Nanobody substitutions against a Leptospira LytTR domain

The target is the HTH LytTR-type domain-containing protein from Leptospira perolatii.

Target sequence: MPPIVADGVFLKTVTGPIFIRNDFILFISAEGKHCQVHTKDERIEVIGTLKEVIERTNPVLFKRVHRQYILNLTHLCYIKYSTTSRRHTAVLDDDDKTEVPVSEIYL

Starting nanobody, numbered sequentially rather than by an antibody scheme: QVQLQESGGGLVQPGGSLRLSCAASGSIDSGSILGWYRQAPGKQREPVAISAEFFPADYAEPVKGRFTISRDNAQNKVYLQMNSLKPEDTAVYYCWLKQPGTRQGSWGQGTQVTVSS

The two are predicted to dock like this:
């Protein structure tokens, strides 16, 4: 396997811009006026709405899946559907198998 | 662990077409995530196309309308149809596949595509 040259996204934080590798990002959530980038190691507060943040990401990899969530598709294990709640949920490949809501209108 | 082998690369004139194939050593579940990436000399490997169940297939902006990702699960193959090729499409193309429930996807070894007069 040839070596992979890392790619990522530049996002704004209150202390300045930060570069985050795409493969580190599991998902991005809205939190008030700003967003939280959920990585394998930590959560990073970034300035902007989900719309503004997704415009900085690679659109092939990052999908808006819910009013409040952007998913990195490369970390998706599967999407489950609950007949009881009638909801879709993305299960991610991190150690905790993090679950992210998926709204049908974004599919 | 699934092994992937690309084929179908080669030399083609601008405006021409190529179809890349990616053979998987095992079954491709309908829930698998499929991708094609490319890497030109001196550049980062970049995603070209991604297909996941429940989502429309998506493509990098420079290839939209020209490239199409598809799969044939019965034959355990993934394809990339490349039309209207341009010199800027010259790169090594890699197949990527992530099966449901796995921690990491698998990479192919790559196939060279050269678009030149």
């Amino acid at each position: 396997m040839p070596p992979i040259v890392a790619d990522g996204v530049f996002l704004k934080t209150v202390t300045g811009p930060i570069f985050i590798r795409n493969d580190f990002i599991l998902f991005i959530s809205a939190e008030g006026k700003h967003c939280q980038v959920h990585t394998k190691d930590e959560r990073i507060e970034v300035i902007g709405t989900l719309k503004e943040v997704i415009e900085r990401t690679n659109p092939v990899l990052f999908k808006r899946v819910h009013r409040q969530y952007i998913l990195n598709l490369t970390h998706l294990c599967y999407i489950k559907y609950s007949t009881t709640s009638r909801r879709h949920t993305a299960v991610l490949d991190d150690d905790d198998k993090t679950e992210v809501p998926v709204s049908e209108i974004y599919l | 662990q699934v092994q992937l082998q690309e084929s179908g690369g080669g030399l083609v004139q601008p405006g021409g077409s190529l179809r890349l194939s990616c053979a998987a050593s095992g079954s491709i579940d309908s829930g698998s995530i499929l991708g094609w990436y490319r890497q030109a000399p001196g550049k980062q490997r970049e995603p070209v196309a991604i297909s996941a169940e429940f989502f429309p297939a998506d493509y990098a902006e420079p290839v939209k309308g020209r490239f199409t990702i598809s799969r044939d699960n019965a034959q355990n193959k993934v394809y990339l149809q490349m039309n209207s090729l341009k010199p800027e499409d010259t790169a090594v193309y890699y197949c990527w596949l992530k099966q449901p429930g796995t921690r990491q996807g698998s990479w192919g070894q790559g196939t060279q595509v050269t678009v030149s007069s």

Every structure and every change in binding reported here is predicted, not measured.

The first variant is p.Gly101Ile, in the nanobody's CDR3, where the glycine only grazes target Cys77, Tyr78 and Lys97. It makes little difference to predicted binding. The isoleucine finds no lasting contact, so its added hydrophobic surface probably goes unused, and the starting design stands.

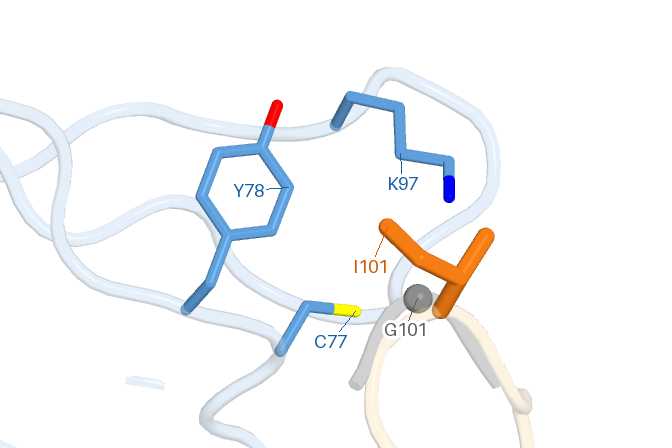
The p.Gly101Ile site, with the old residue in gray, the new side chain in orange, and target Cys77, Tyr78 and Lys97 in blue. Dashes in these pictures mark polar contacts in a single prediction; a bond that most other predictions lack is treated as absent in the text.

In CDR1, p.Ile33Phe enlarges a side chain that rests on target Leu76. As a result, predicted affinity drops sharply. The variant cannot be placed on the target with confidence, so it has no contacts to interpret. One possibility is that the ring needs more room than the site offers.

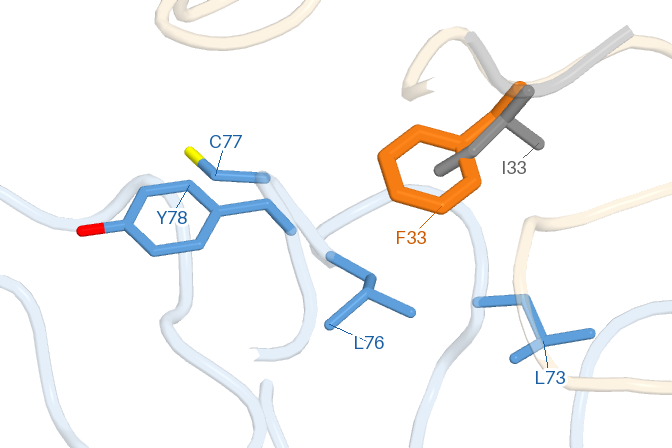
The p.Ile33Phe substitution beside target Leu73, Leu76, Cys77 and Tyr78.

The p.Lys98Ser substitution replaces a CDR3 lysine that hydrogen-bonds to the backbone of target Thr74 and Leu76 and lies against Asp93, forming a salt bridge. This variant's modelled grip is far looser than before. No reliable pose emerges, but a short, uncharged serine presumably cannot reach those backbone groups or balance the aspartate's charge.

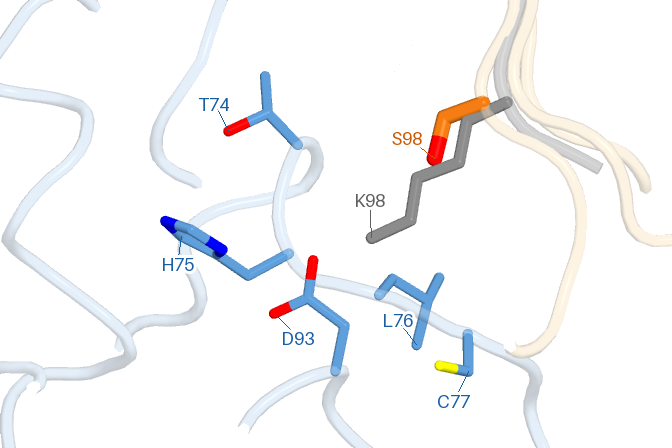
The p.Lys98Ser variant laid onto the earlier pose, with target Thr74, Leu76 and Asp93.

In CDR2, p.Phe54Tyr adds a hydroxyl to a ring that contacts target Ile79 and Leu107. The computed strength of binding persists at about the same level. Tyrosine meets the same partners, which suggests that the hydroxyl neither intrudes nor contributes. It is not adopted.

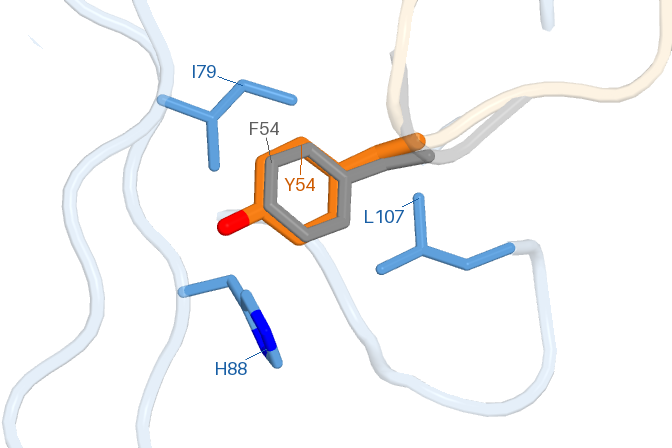
The p.Phe54Tyr substitution with target Ile79, His88 and Leu107.

The p.Ala52Asp variant alters a CDR2 alanine that has no consistent contact with the target. Think of it as a large downgrade to predicted binding. The pose becomes uncertain, and contacts do not explain the loss. A charge here might be costly to bury, or might disturb the loop.

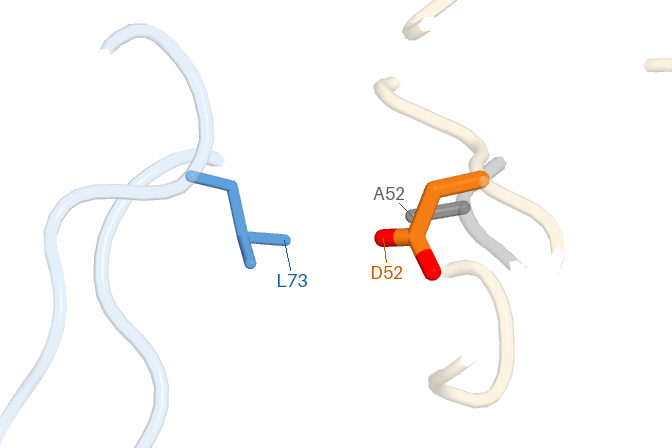
The p.Ala52Asp substitution with target Leu73.

With p.Asp58Phe, an aromatic ring replaces a CDR2 aspartate that touches target Lys63 and forms a salt bridge with it. After the substitution, predicted affinity is lower. Phe58 lies against target Val60, Lys63 and Leu73, and binder Pro47 picks up target Asn58. The ring may fit too awkwardly for its new contacts to repay the lost charge pair, so the aspartate stays.

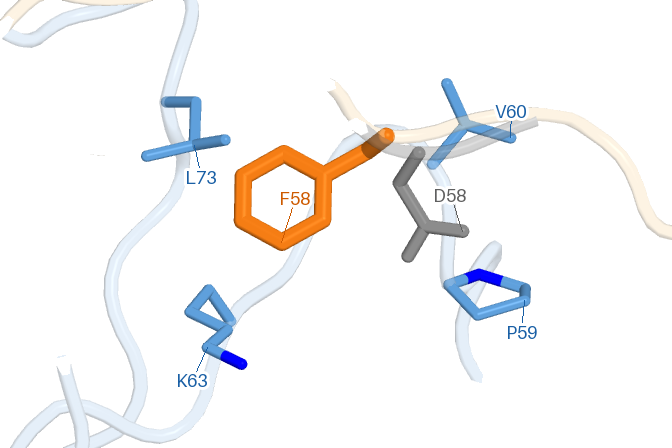
The p.Asp58Phe substitution among target Pro59, Val60, Lys63 and Leu73.

Next door, p.Tyr59His changes a CDR2 residue that just brushes target Val60. It leaves predicted binding essentially unchanged. Histidine makes the same faint contact, probably too peripheral to matter, and the starting design remains the best design so far.

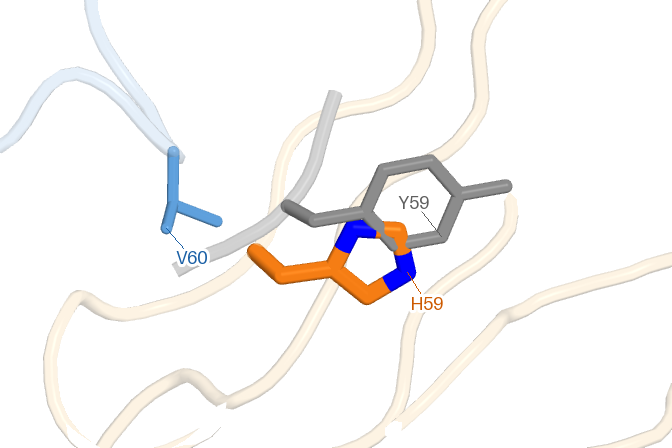
The p.Tyr59His substitution near target Val60.

The p.Phe54Ile variant puts a branched aliphatic side chain in place of the CDR2 ring on target Ile79 and Leu107. As a result, computed affinity increases. Ile54 keeps both partners and adds target His88. Its neighbours gain too: binder Glu53 reaches target Ile79, and binder Phe55 reaches target Lys63 and Val102. The smaller side chain seems to let the loop settle more closely. This becomes the best design so far.

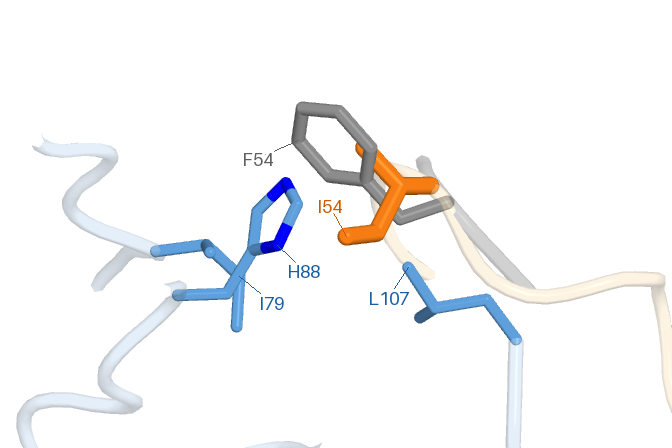
The p.Phe54Ile substitution with target Ile79, His88 and Leu107.

On that background, p.Ile50Asn makes a CDR2 residue polar where it sits against target Val60 and Leu73. The variant's predicted grip is much looser. Asn50 still touches Val60 and hydrogen-bonds to its backbone, but it loses Leu73, and binder Asp58 comes away from Val60. The hydrogen bond is apparently poor compensation for leaving a hydrophobic patch less well covered.

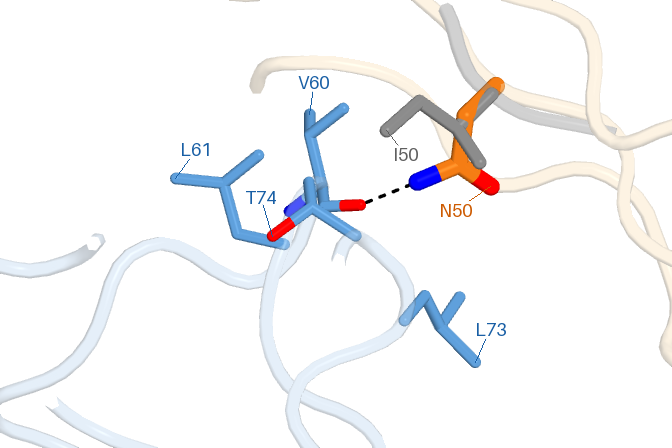
The p.Ile50Asn substitution with target Val60, Leu61, Leu73 and Thr74.

In CDR3, p.Gly101Arg places a long, charged side chain where glycine skims target Cys77 and Lys97. The expected strength of binding stays about level. Arg101 leans on target Tyr78 and makes a hydrogen bond between its backbone and that of Cys77, while binder Glu53 loses target Ile79. The gains may be too exposed to count for much, even with a new contact between binder Trp107 and target Ile4. Glycine is retained.

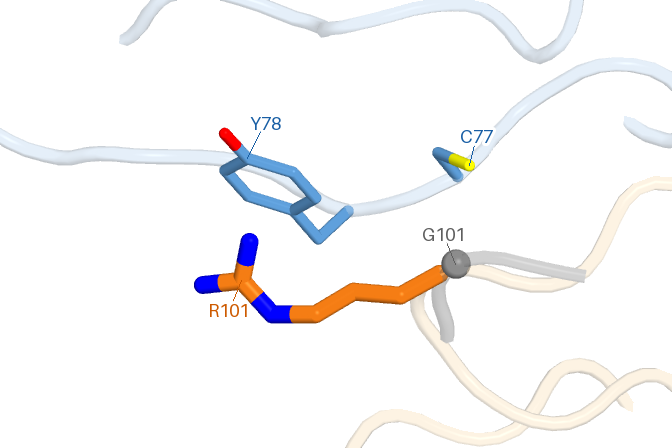
The p.Gly101Arg substitution beside target Cys77 and Tyr78.

The p.Phe55Leu substitution shrinks a CDR2 side chain surrounded by target Lys63, Val65, Leu73, Ile79, Val102 and Leu107. It amounts to a downgrade in modelled binding. Leucine holds only Lys63, Ile79 and Leu107, and binder Ile54 loses target His88. Although binder Pro56 gains a backbone hydrogen bond to target Lys63, the largely hydrophobic pocket is probably left underfilled.

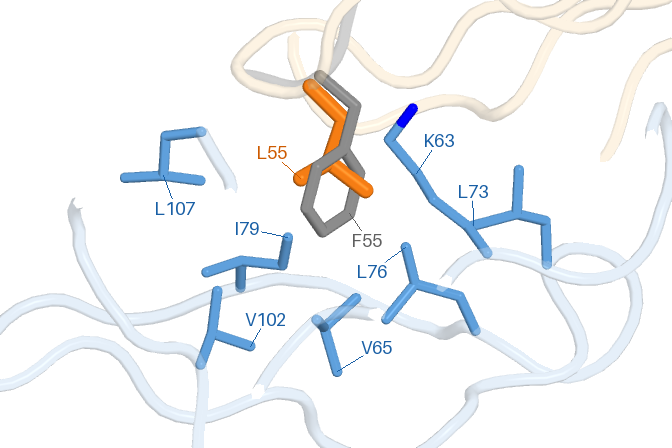
The p.Phe55Leu substitution among target Lys63, Val65, Leu73, Ile79, Val102 and Leu107.

In CDR1, p.Gly31Gln adds a side chain where glycine has only a glancing contact with target Cys77. After this substitution, predicted affinity is higher. Gln31 rests on target Tyr78 and hydrogen-bonds to the backbone of Ile79. Elsewhere, binder Lys98 settles against target Thr74, and binder Glu53 leaves Ile79. Glutamine likely helps by spanning a gap and bringing its amide to an available backbone group. It joins Ile54 in the best design so far.

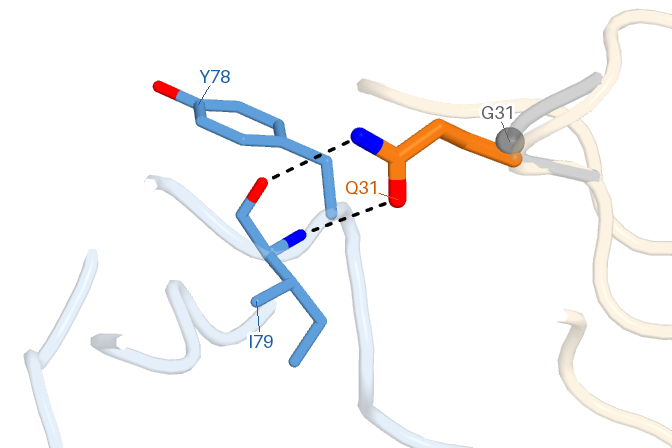
The p.Gly31Gln substitution with target Tyr78 and Ile79.

Consider p.Asp58Leu, which removes the CDR2 aspartate that now touches target Val60 as well as pairing with Lys63. It does not appreciably change predicted binding. Leu58 contacts target Val60, Lys63 and Leu73, as phenylalanine did. The salt bridge therefore looks replaceable, and the smaller leucine may fit well enough to break even. The best design so far is unchanged.

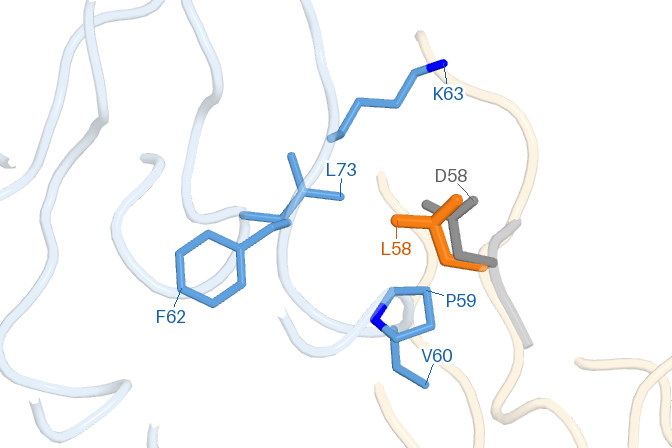
The p.Asp58Leu substitution with target Val60, Lys63 and Leu73.

The p.Ile33Phe substitution returns with Gln31 and Ile54 in place, again replacing the CDR1 isoleucine on target Leu76. As a result, expected affinity falls steeply. The ring does touch Leu76, but CDR2 contacts disappear: Ile50 loses target Leu73, Phe55 loses target Val102, and Asp58 loses target Val60. Extra bulk here plausibly props the neighbouring loop away from the surface.

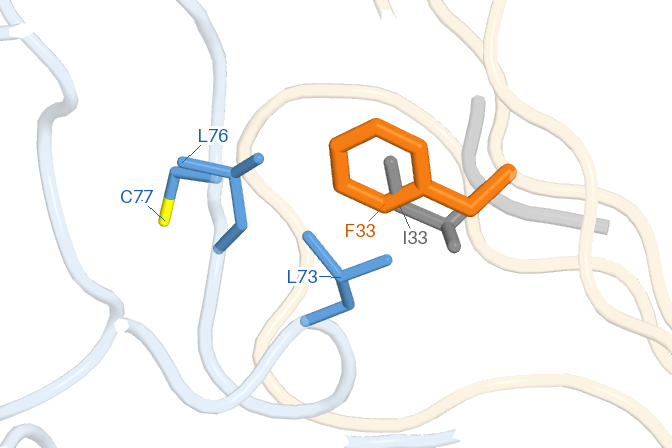
The p.Ile33Phe substitution beside target Leu73, Leu76 and Cys77.

In CDR3, p.Thr102Ser trims a methyl group from a residue at the fringe of target Cys77 and Asp93. The variant's computed grip is hardly tighter or looser than before. Serine is just as marginal, suggesting that the methyl does little, although binder Lys98 no longer lies against target Thr74. Threonine stays.

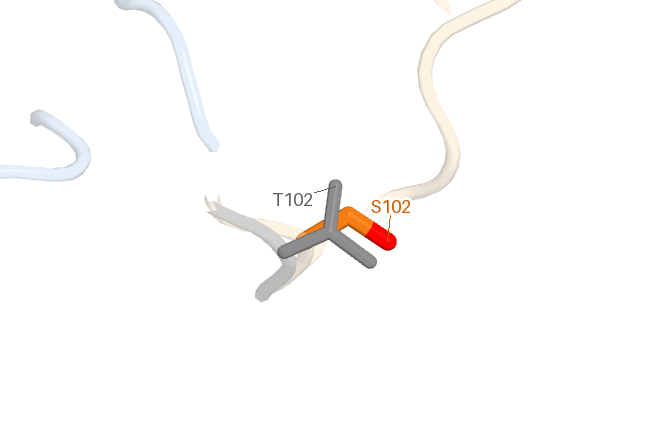
The p.Thr102Ser substitution, with no target residue near enough to be drawn.

The variant p.Ile33Val + p.Ala57Pro + p.Asp58Leu + p.Gly101Tyr alters all three CDRs. Beforehand, Ile33 rests on target Leu76, Ala57 has no stable partner, Asp58 touches target Val60 and pairs with Lys63, and Gly101 grazes target Cys77 and Lys97. For this variant, the predicted strength of binding grows, and all four substitutions enter the best design so far.

Val33 keeps target Leu76, Pro57 still lacks a steady contact, Leu58 covers target Val60, Lys63 and Leu73, and Tyr101 lies on target Cys77 and Tyr78. Valine may ease crowding, proline may stiffen CDR2, and tyrosine may add useful surface, but none can be credited individually. Only p.Asp58Leu has been tried alone, and it is about neutral.

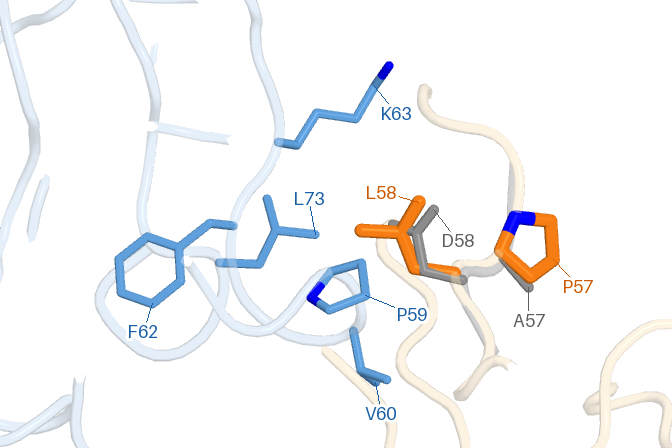
The p.Ala57Pro + p.Asp58Leu part of the variant, with target Pro59, Val60, Phe62, Lys63 and Leu73.

The p.Tyr59Phe substitution takes the hydroxyl off the CDR2 tyrosine that lightly touches target Val60. Think of it as neutral for predicted binding. Phenylalanine scarcely reaches Val60 either, which, like the histidine result, points to a position that contributes little. Tyrosine is kept.

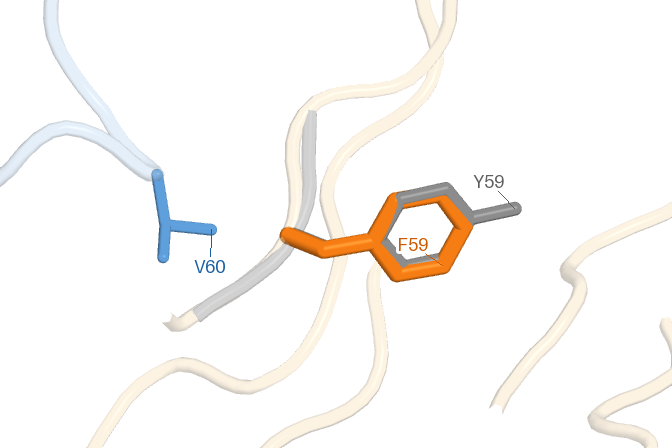
The p.Tyr59Phe substitution near target Val60.

With p.Lys98Tyr, an aromatic residue replaces the CDR3 lysine that lies against target Thr74 and Asp93, hydrogen-bonds to the Leu76 backbone and forms the Asp93 salt bridge. Afterwards, computed affinity is far lower, and no dependable pose is found. Since a large neutral residue fares as badly as a small one, the position probably depends on lysine's positive charge and flexible reach.

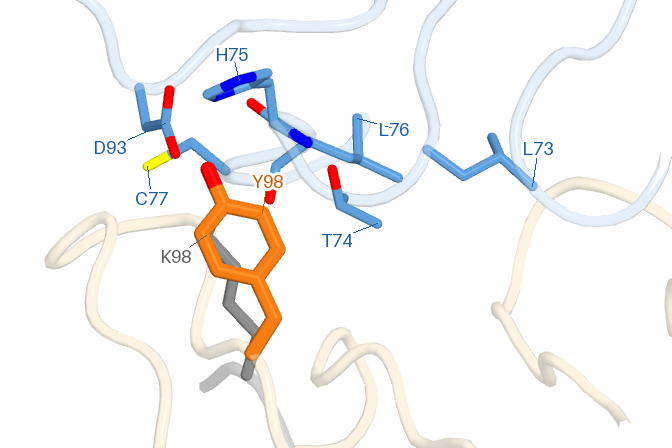
The p.Lys98Tyr variant laid onto the earlier pose, with target Thr74, Leu76 and Asp93.

The best design overall is p.Gly31Gln + p.Ile33Val + p.Phe54Ile + p.Ala57Pro + p.Asp58Leu + p.Gly101Tyr. It is predicted to bind far better than the starting nanobody, and its interface is modelled with confidence.

Final sequence: QVQLQESGGGLVQPGGSLRLSCAASGSIDSQSVLGWYRQAPGKQREPVAISAEIFPPLYAEPVKGRFTISRDNAQNKVYLQMNSLKPEDTAVYYCWLKQPYTRQGSWGQGTQVTVSS

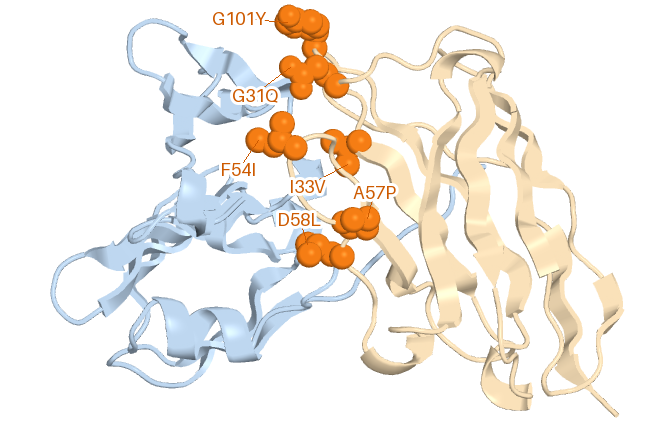
The whole final complex, with the target in pale blue, the binder in pale orange, and side chains that differ from the start as orange spheres.

Against this target, the predictions favor a hydrophobic CDR2 with carefully sized side chains. Binder Ile50 covers target Val60, Leu61 and Leu73, with framework Pro47 alongside. Binder Phe55 fills the site lined by target Lys63, Val65, Leu73, Val102 and Leu107, where leucine appears too small. Binder position 54 has the opposite preference, doing better with isoleucine than with a ring against target Ile79, His88 and Leu107. Position 58 accepts either an aspartate paired with target Lys63 or a leucine packed beside it.

In the other loops, they favor keeping binder Lys98 for target Asp93 and the Leu76 backbone, a compact branched residue at position 33 against Leu76, and glutamine at position 31 to reach target Tyr78 and the Ile79 backbone. Binder Trp96 on target Thr74 and binder Arg103 paired with target Asp95 appear in both the starting and final designs, but are untested. Val33, Pro57 and Tyr101 are supported only as part of their combination with Leu58, and the single substitutions tried at binder positions 59, 101 and 102 change little.

The changes to avoid, on these predictions, are phenylalanine at binder position 33 or 58, a polar residue like asparagine at 50, aspartate at 52, a smaller side chain at 55, and loss of the lysine at 98.